# Minibinder variants against a halobacterial thiamine-binding domain protein

The target was a thiamine-binding protein domain-containing protein from Halobacteria. Its binding site comprised a β-strand, the helix beside it and the adjoining loops. An 84-residue minibinder paired its third strand with that target strand and laid its second helix against the target helix. All structures and binding outcomes were computed, not measured.

Target sequence: MTVTASLSISPVDDSDVDFDAEVAAAIEALEDCDVRYETHPMETTLEANGLDAVFNAAQVATEAVDARRVATTLKIDHYREESLAVEEKVDRVEEHLDGEARSQ

Starting binder sequence: NNESPTVAKLKKVLSEVPKIAGGGSSRLPIDLSDDDLSVSLVIDVDNDSDDVSIDIVISADDLKEIKEVEKLIEEIVDEFIKNQ

Predicted complex (target, then binder):
Amino acid sequence: MTVTASLSISPVDDSDVDFDAEVAAAIEALEDCDVRYETHPMETTLEANGLDAVFNAAQVATEAVDARRVATTLKIDHYREESLAVEEKVDRVEEHLDGEARSQ
Amino acid sequence: NNESPTVAKLKKVLSEVPKIAGGGSSRLPIDLSDDDLSVSLVIDVDNDSDDVSIDIVISADDLKEIKEVEKLIEEIVDEFIKNQ
């Protein structure tokens, strides 16, 4: 079972002191979580085996941000059929094509 | 254990999610806010594939409320997925 998500955390504060450092601290906190993550300029993508790991990662990252008000955005996709279909798609692509959409 | 009015309303709305996911595709937008907590939630269910997509935006002055809202949403979504 695979859960994928997109996580974005925004300190909501009119005092613009070191928010980049606070966001970096949140990303570093993800190293201790049971998720795979990939950081992009606008968001961090997560991959985990269950919803509890995704929500735990969101909570840990939110808590790492030292700000008076925090906005946490979390977009979750749960694919029952797709986790099977992703494995099936990779098998089909290997048979017919030199596929670029392979999961690593 | 003083629950905010927004959390109480969210619990009531979320208890209806499994009842809404019958037939066709279903999309449930929830927007609740007060001065200290804002929750925007869209649950989108594809009944053909049983895929569930969830968009959550939570903004709060108190991180305990963010954790409580996330926990409520996790519990409902997990229950929905188990029931197929």

Each round tested a mutation against the reference, the best design up to that point.

## Round 1: E74D

Glu74, in the binder's second helix, rested against target Asp52 and Phe55. Shortening it to aspartate made the modelled interaction far weaker, and the variant could not be placed reliably. Since the charge was unchanged, the lost methylene probably mattered for its reach or its nonpolar surface.

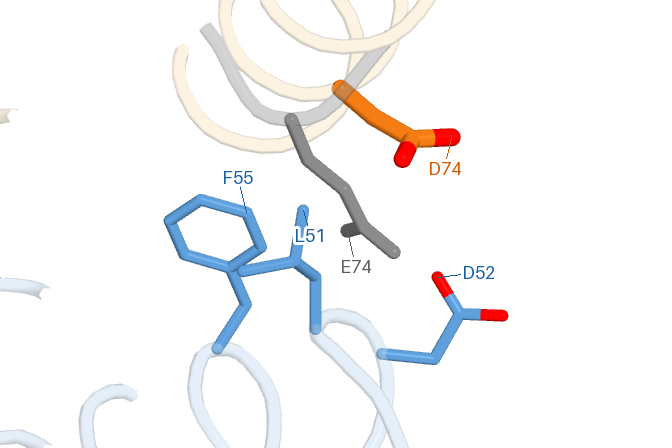
E74D beside target Leu51, Asp52 and Phe55, with the old side chain gray, the new one orange and target residues blue. In every panel, a dashed line is a polar contact in that particular model; only those that persist from model to model count as bonds in the text.

## Round 2: A60Y

Binder Ala60, in the third strand, shared a backbone hydrogen bond with target Val70. With tyrosine there, the modelled interaction became much weaker. No dependable binding geometry emerged, perhaps because the large ring could not fit while the strands stayed paired.

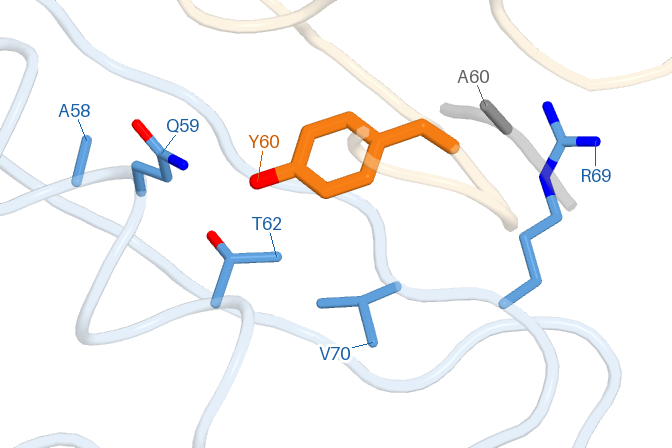
A60Y with target Ala58, Gln59, Thr62, Arg69 and Val70.

## Round 3: E74L

Leucine replaced binder Glu74, the helix residue lying against target Asp52 and Phe55. The modelled interaction stayed about the same. Leucine kept both contacts and added target Leu51, but the extra packing brought no evident advantage, and the starting design remained the reference.

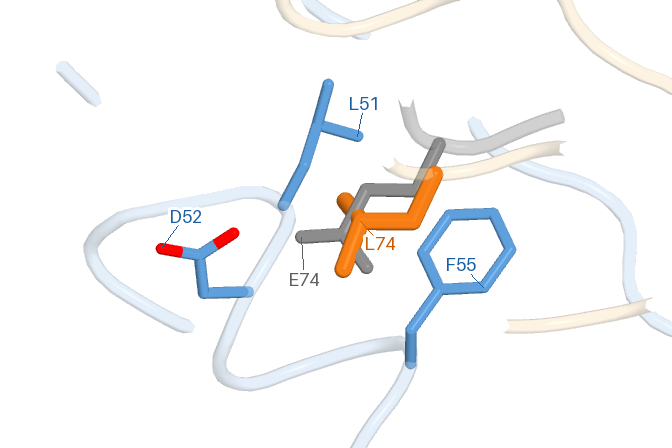
E74L beside target Leu51, Asp52 and Phe55.

## Round 4: D50G

Asp50, in the binder's third strand, had no consistent contact with the target. Changing it to glycine strengthened the modelled interaction, and D50G was carried forward.

Gly50 only grazed target Arg80. Elsewhere, binder Glu70 gained packing against target Ala58 and a hydrogen bond to target Thr62, while binder Ser53 lost its hydrogen bond to target Asp77. Glycine's backbone freedom may have let the strand settle differently, but the local contacts offered little explanation.

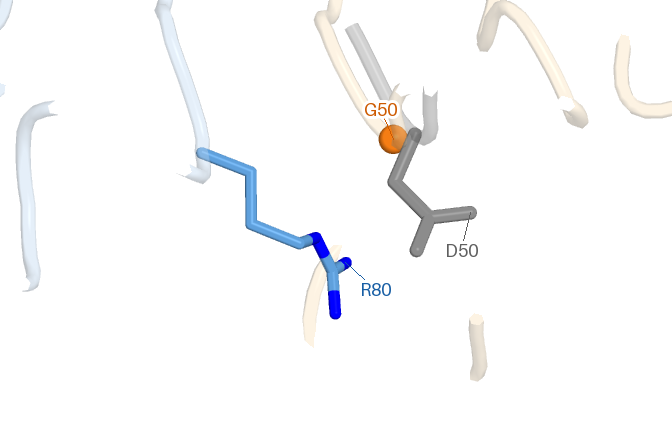
D50G near target Arg80.

## Round 5: E74N

In the new reference, binder Glu74 leaned on target Phe55. Asparagine in its place gave a weaker modelled interaction. It kept that contact and hydrogen-bonded to target Asp52, while binder Glu70 lost its bond to target Thr62. Together with E74D, this suggested that a short polar side chain was a poor neighbour for the aromatic ring, even when it found a hydrogen-bond partner.

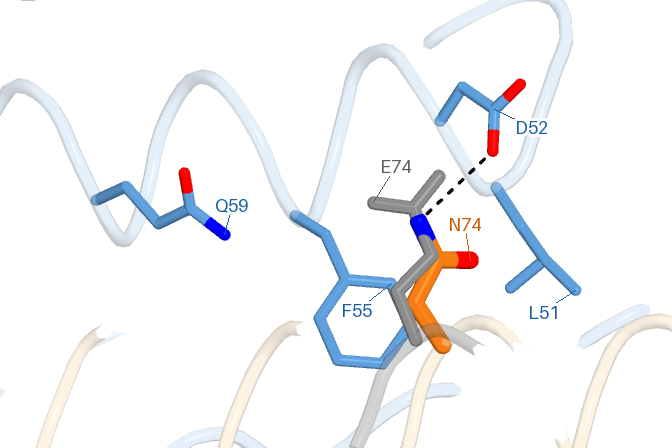
E74N with target Leu51, Asp52, Phe55 and Gln59.

## Round 6: I56F

Binder Ile56, midway along the third strand, touched target Phe55 and Leu74 and formed a backbone hydrogen bond with the latter. Phenylalanine weakened the modelled interaction greatly, leaving no trustworthy arrangement of the complex. Both side chains are hydrophobic, so the ring's size and shape were the likely difficulty.

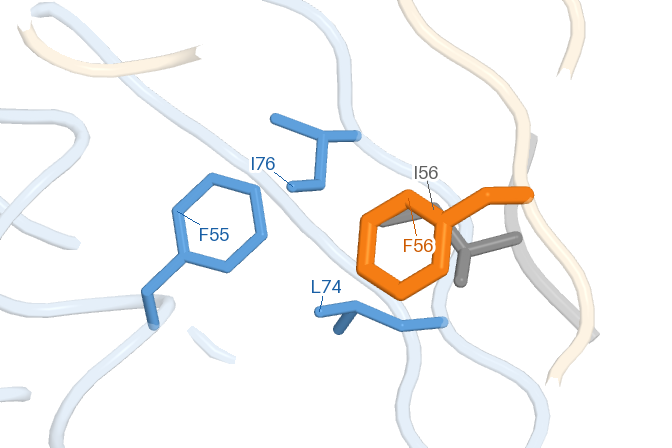
I56F laid onto the reference pose, with target Phe55, Leu74 and Ile76.

## Round 7: I73R

Arginine was substituted for binder Ile73, which met target Phe55 from the second helix. The modelled interaction was far weaker, and the binder's position became uncertain. A long, charged side chain probably could not reproduce isoleucine's compact nonpolar contact.

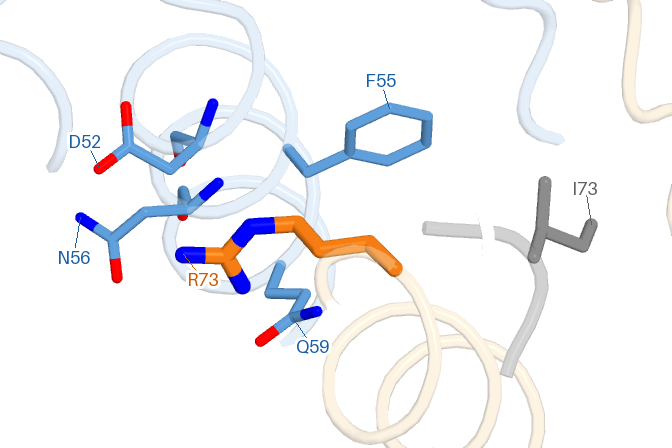
I73R superimposed on the reference pose, with target Asp52, Phe55, Asn56 and Gln59.

## Round 8: E70D

Glu70, in the same binder helix, lay against target Ala58 and Gln59 and hydrogen-bonded to target Thr62 and the Gln59 backbone. On mutation to aspartate, the modelled interaction weakened sharply. No reliable complex was predicted. The shorter side chain may have fallen short of these partners, stranding a charge in the interface.

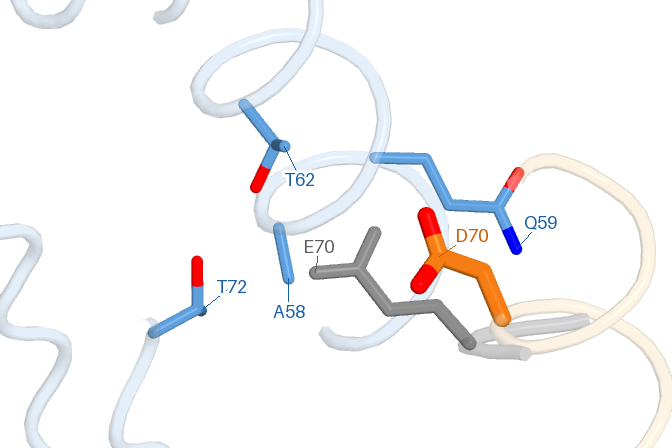
E70D laid onto the reference pose, with target Ala58, Gln59, Thr62 and Thr72.

## Round 9: E74M

Binder Glu74, in contact with target Phe55, was changed to methionine. The strength of the modelled interaction hardly moved. Methionine touched target Asp52 and Phe55, while binder Glu70 lost its contacts with target Ala58 and Thr62. A flexible nonpolar chain seemed acceptable here, with any local gain perhaps offset by those losses.

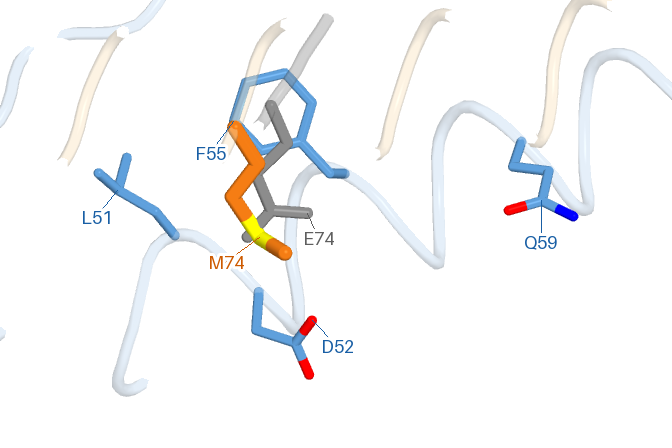
E74M among target Leu51, Asp52, Phe55 and Gln59.

## Round 10: I73K

Lysine took the place of binder Ile73, the helix residue against target Phe55. A much weaker modelled interaction followed, with no well-defined placement of the binder. The parallel with arginine suggested that this position tolerated positive charge poorly, plausibly because burial would strip water from the charged group.

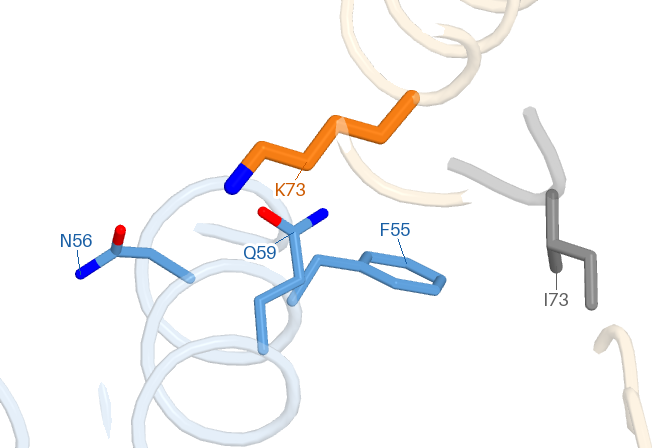
I73K superimposed on the reference pose, with target Phe55, Asn56 and Gln59.

## Round 11: V57N

Val57, in the binder's third strand, brushed target Thr72 and Thr73. Asparagine left the modelled interaction essentially unchanged and was not retained. It hydrogen-bonded to target Thr73, while binder Glu70 lost its packing against target Ala58. The new bond may simply have replaced one with water, for little net benefit.

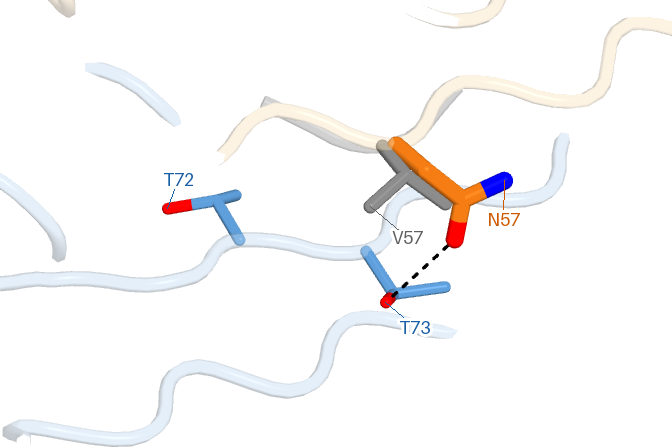
V57N opposite target Thr72 and Thr73.

## Round 12: E74L

Leucine again replaced binder Glu74, now in the design carrying D50G, where the glutamate touched target Phe55. The modelled interaction grew stronger, making D50G/E74L the reference.

The leucine contacted target Leu51, Asp52 and Phe55. Farther away, the backbones of binder Asp35 and Asp62 gained hydrogen bonds to target Arg69 and Arg68, respectively, and binder Leu63 met target Glu63. Binder Lys67 lost its salt bridge to that glutamate, and binder Glu70 lost its contacts with target Ala58 and Thr62.

Leucine probably suited the hydrophobic patch at target Leu51 and Phe55. Yet it had made the same contacts in round 3, so its benefit apparently depended on D50G.

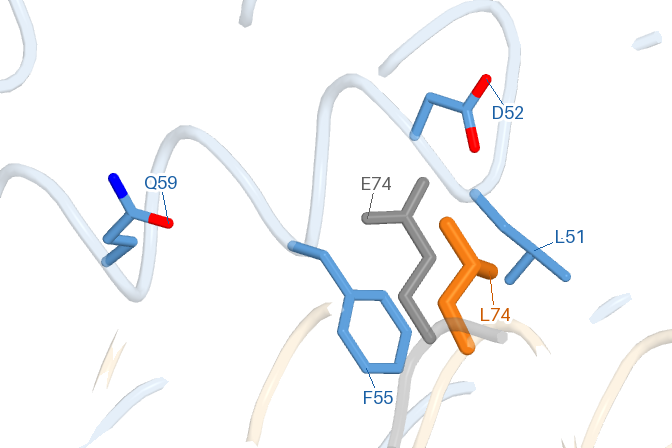
E74L with target Leu51, Asp52, Phe55 and Gln59.

## Round 13: S49Y

Binder Ser49, in the loop before the third strand, made glancing contact with target Arg80. Tyrosine weakened the modelled interaction. Its own contact remained marginal, but others shifted: the salt bridge from binder Lys67 to target Glu63 returned, for example, while the backbone bond from binder Asp62 to target Arg68 disappeared. These mixed changes gave no clear cause.

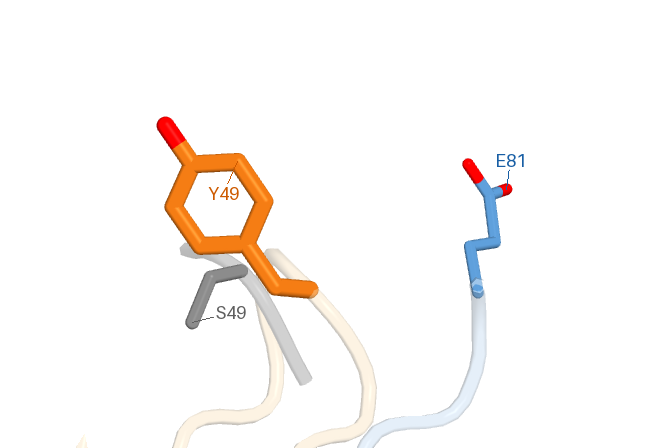
S49Y near target Glu81.

## Round 14: D35P

Asp35, in a binder loop, hydrogen-bonded through its backbone to target Arg69. With proline, the modelled interaction got weaker, although that bond survived. Several contacts were gained elsewhere, but binder Asp62, Ile66 and Glu70 lost contacts with target Arg68, Glu63 and Gln59, respectively. Proline's constrained backbone may have altered how the binder sat.

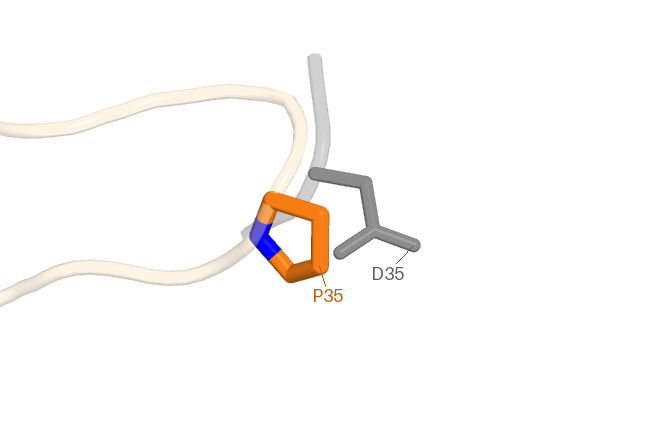
D35P, with no target residue close enough to be drawn.

## Round 15: E70F

Binder Glu70, which in this reference rested against target Gln59, was mutated to phenylalanine. The modelled interaction became stronger, and D50G/E70F/E74L became the reference.

The ring lay against target Ala58 and Gln59, while binder Val57 lost its packing against target Thr73. Phenylalanine probably filled the space between the helices without the cost of burying a charge. Alongside E70D, this pointed to reach and packing mattering more than acidity.

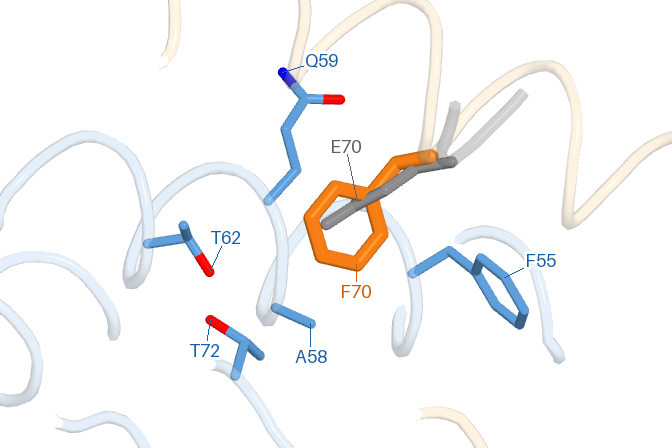
E70F with target Phe55, Ala58, Gln59, Thr62 and Thr72.

## Round 16: D55P

Asp55, in the binder's third strand, lightly touched target Leu74 and Lys75. Proline produced no appreciable change in the modelled interaction and was not kept. It made the same faint contacts. Proline often disrupts strands, but here the backbone bonds to the target came from the neighbouring residues, which may explain the tolerance.

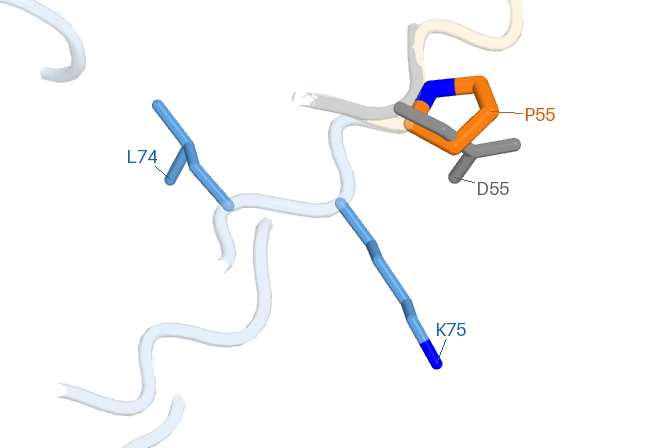
D55P opposite target Leu74 and Lys75.

## Round 17: L37D

Leu37, in the binder's second strand, just reached target Arg69. Replacing it with aspartate led to a weaker modelled interaction. The aspartate made no lasting target contact despite the nearby positive charge. Binder Asp36 gained a backbone hydrogen bond to target Arg69, and binder Leu63 lost contact with target Thr62. The original leucine may have supported the binder's own fold.

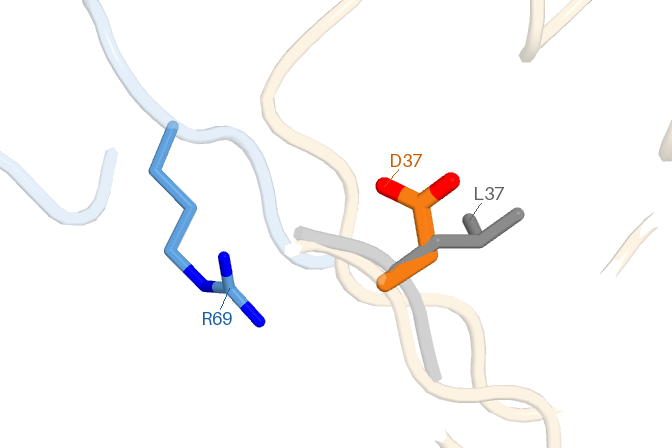
L37D near target Arg69.

## Round 18: I56S

Serine replaced binder Ile56, the strand residue touching target Phe55 and Leu74. The modelled interaction held about level, and the reference stood. Serine kept the backbone pairing with target Leu74 and added a hydrogen bond to that residue's backbone. Isoleucine's packing was lost, as was that of binder Ile66 against target Thr62, while binder Val57 regained target Thr73. Compared with I56F, albeit in a different background, this suggested that excess bulk mattered more than lost hydrophobicity.

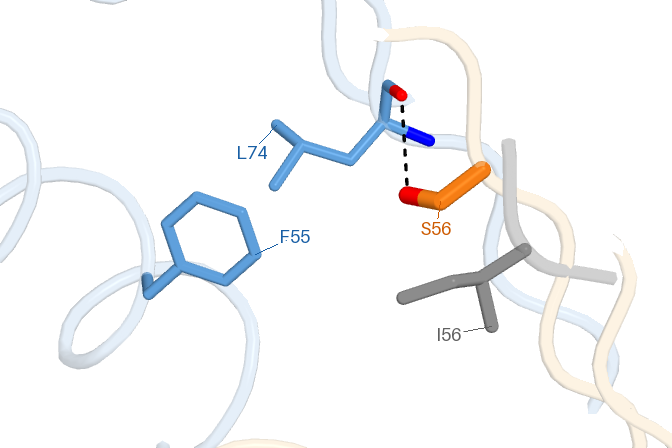
I56S beside target Phe55 and Leu74.

## Round 19: L63I

Binder Leu63, in the loop after the third strand, sat against target Thr62 and Val70. With isoleucine, the modelled interaction was about as strong as before, and leucine was retained. The new side chain touched target Glu63 instead, apparently exchanging one packing arrangement for a comparable one.

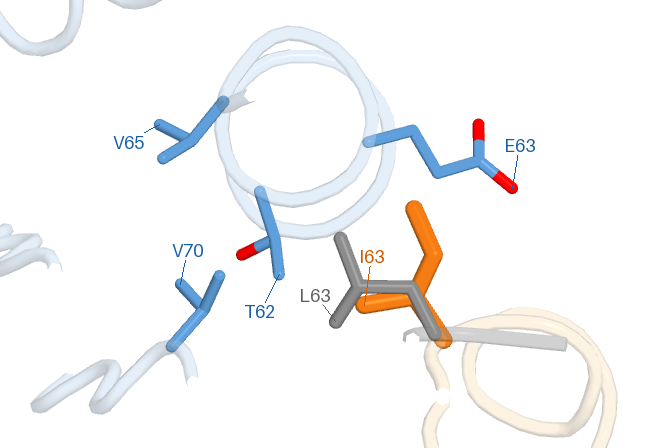
L63I with target Thr62, Glu63, Val65 and Val70.

## The final design: D50G/E70F/E74L

The best design overall carried D50G/E70F/E74L. Its modelled interaction was far stronger than that of the starting binder, and its interface was predicted with confidence.

Final binder sequence: NNESPTVAKLKKVLSEVPKIAGGGSSRLPIDLSDDDLSVSLVIDVDNDSGDVSIDIVISADDLKEIKEVFKLILEIVDEFIKNQ

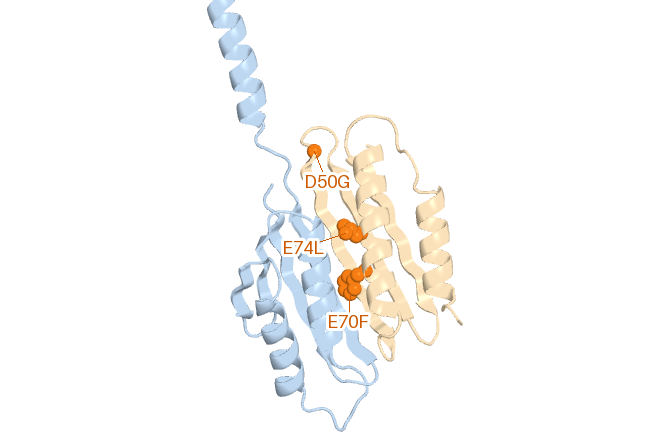
The final complex, with the target pale blue, the binder pale orange and the side chains that differ from the start as orange spheres.

## What this target wants from a binder

The predictions favored a paired strand backed by a helix with a largely nonpolar contact face. Binder Val52, Ile54, Ile56, Ile58 and Ala60 formed backbone hydrogen bonds with target His78, Ile76, Leu74, Thr72 and Val70, respectively. At one end, target Arg69 made hydrogen bonds with binder Asp35 and Ser59 and a salt bridge with binder Asp61. Along the binder strand, the models favored alanine over tyrosine at position 60 and accepted isoleucine or serine, but not phenylalanine, at 56. Glycine was preferred to aspartate at 50, while the lightly engaged positions 55 and 57 tolerated the mutations tried.

On the binder helix, the predictions favored phenylalanine at 70 against target Ala58 and Gln59, isoleucine at 73 against target Phe55 and, with Gly50 present, leucine at 74 against target Leu51, Asp52 and Phe55. They disfavored short polar side chains at binder positions 70 and 74 and positive charges at 73. At the binder's periphery, they also argued against Pro35, Asp37 and Tyr49, so sparse contact with the target did not make a position free to change.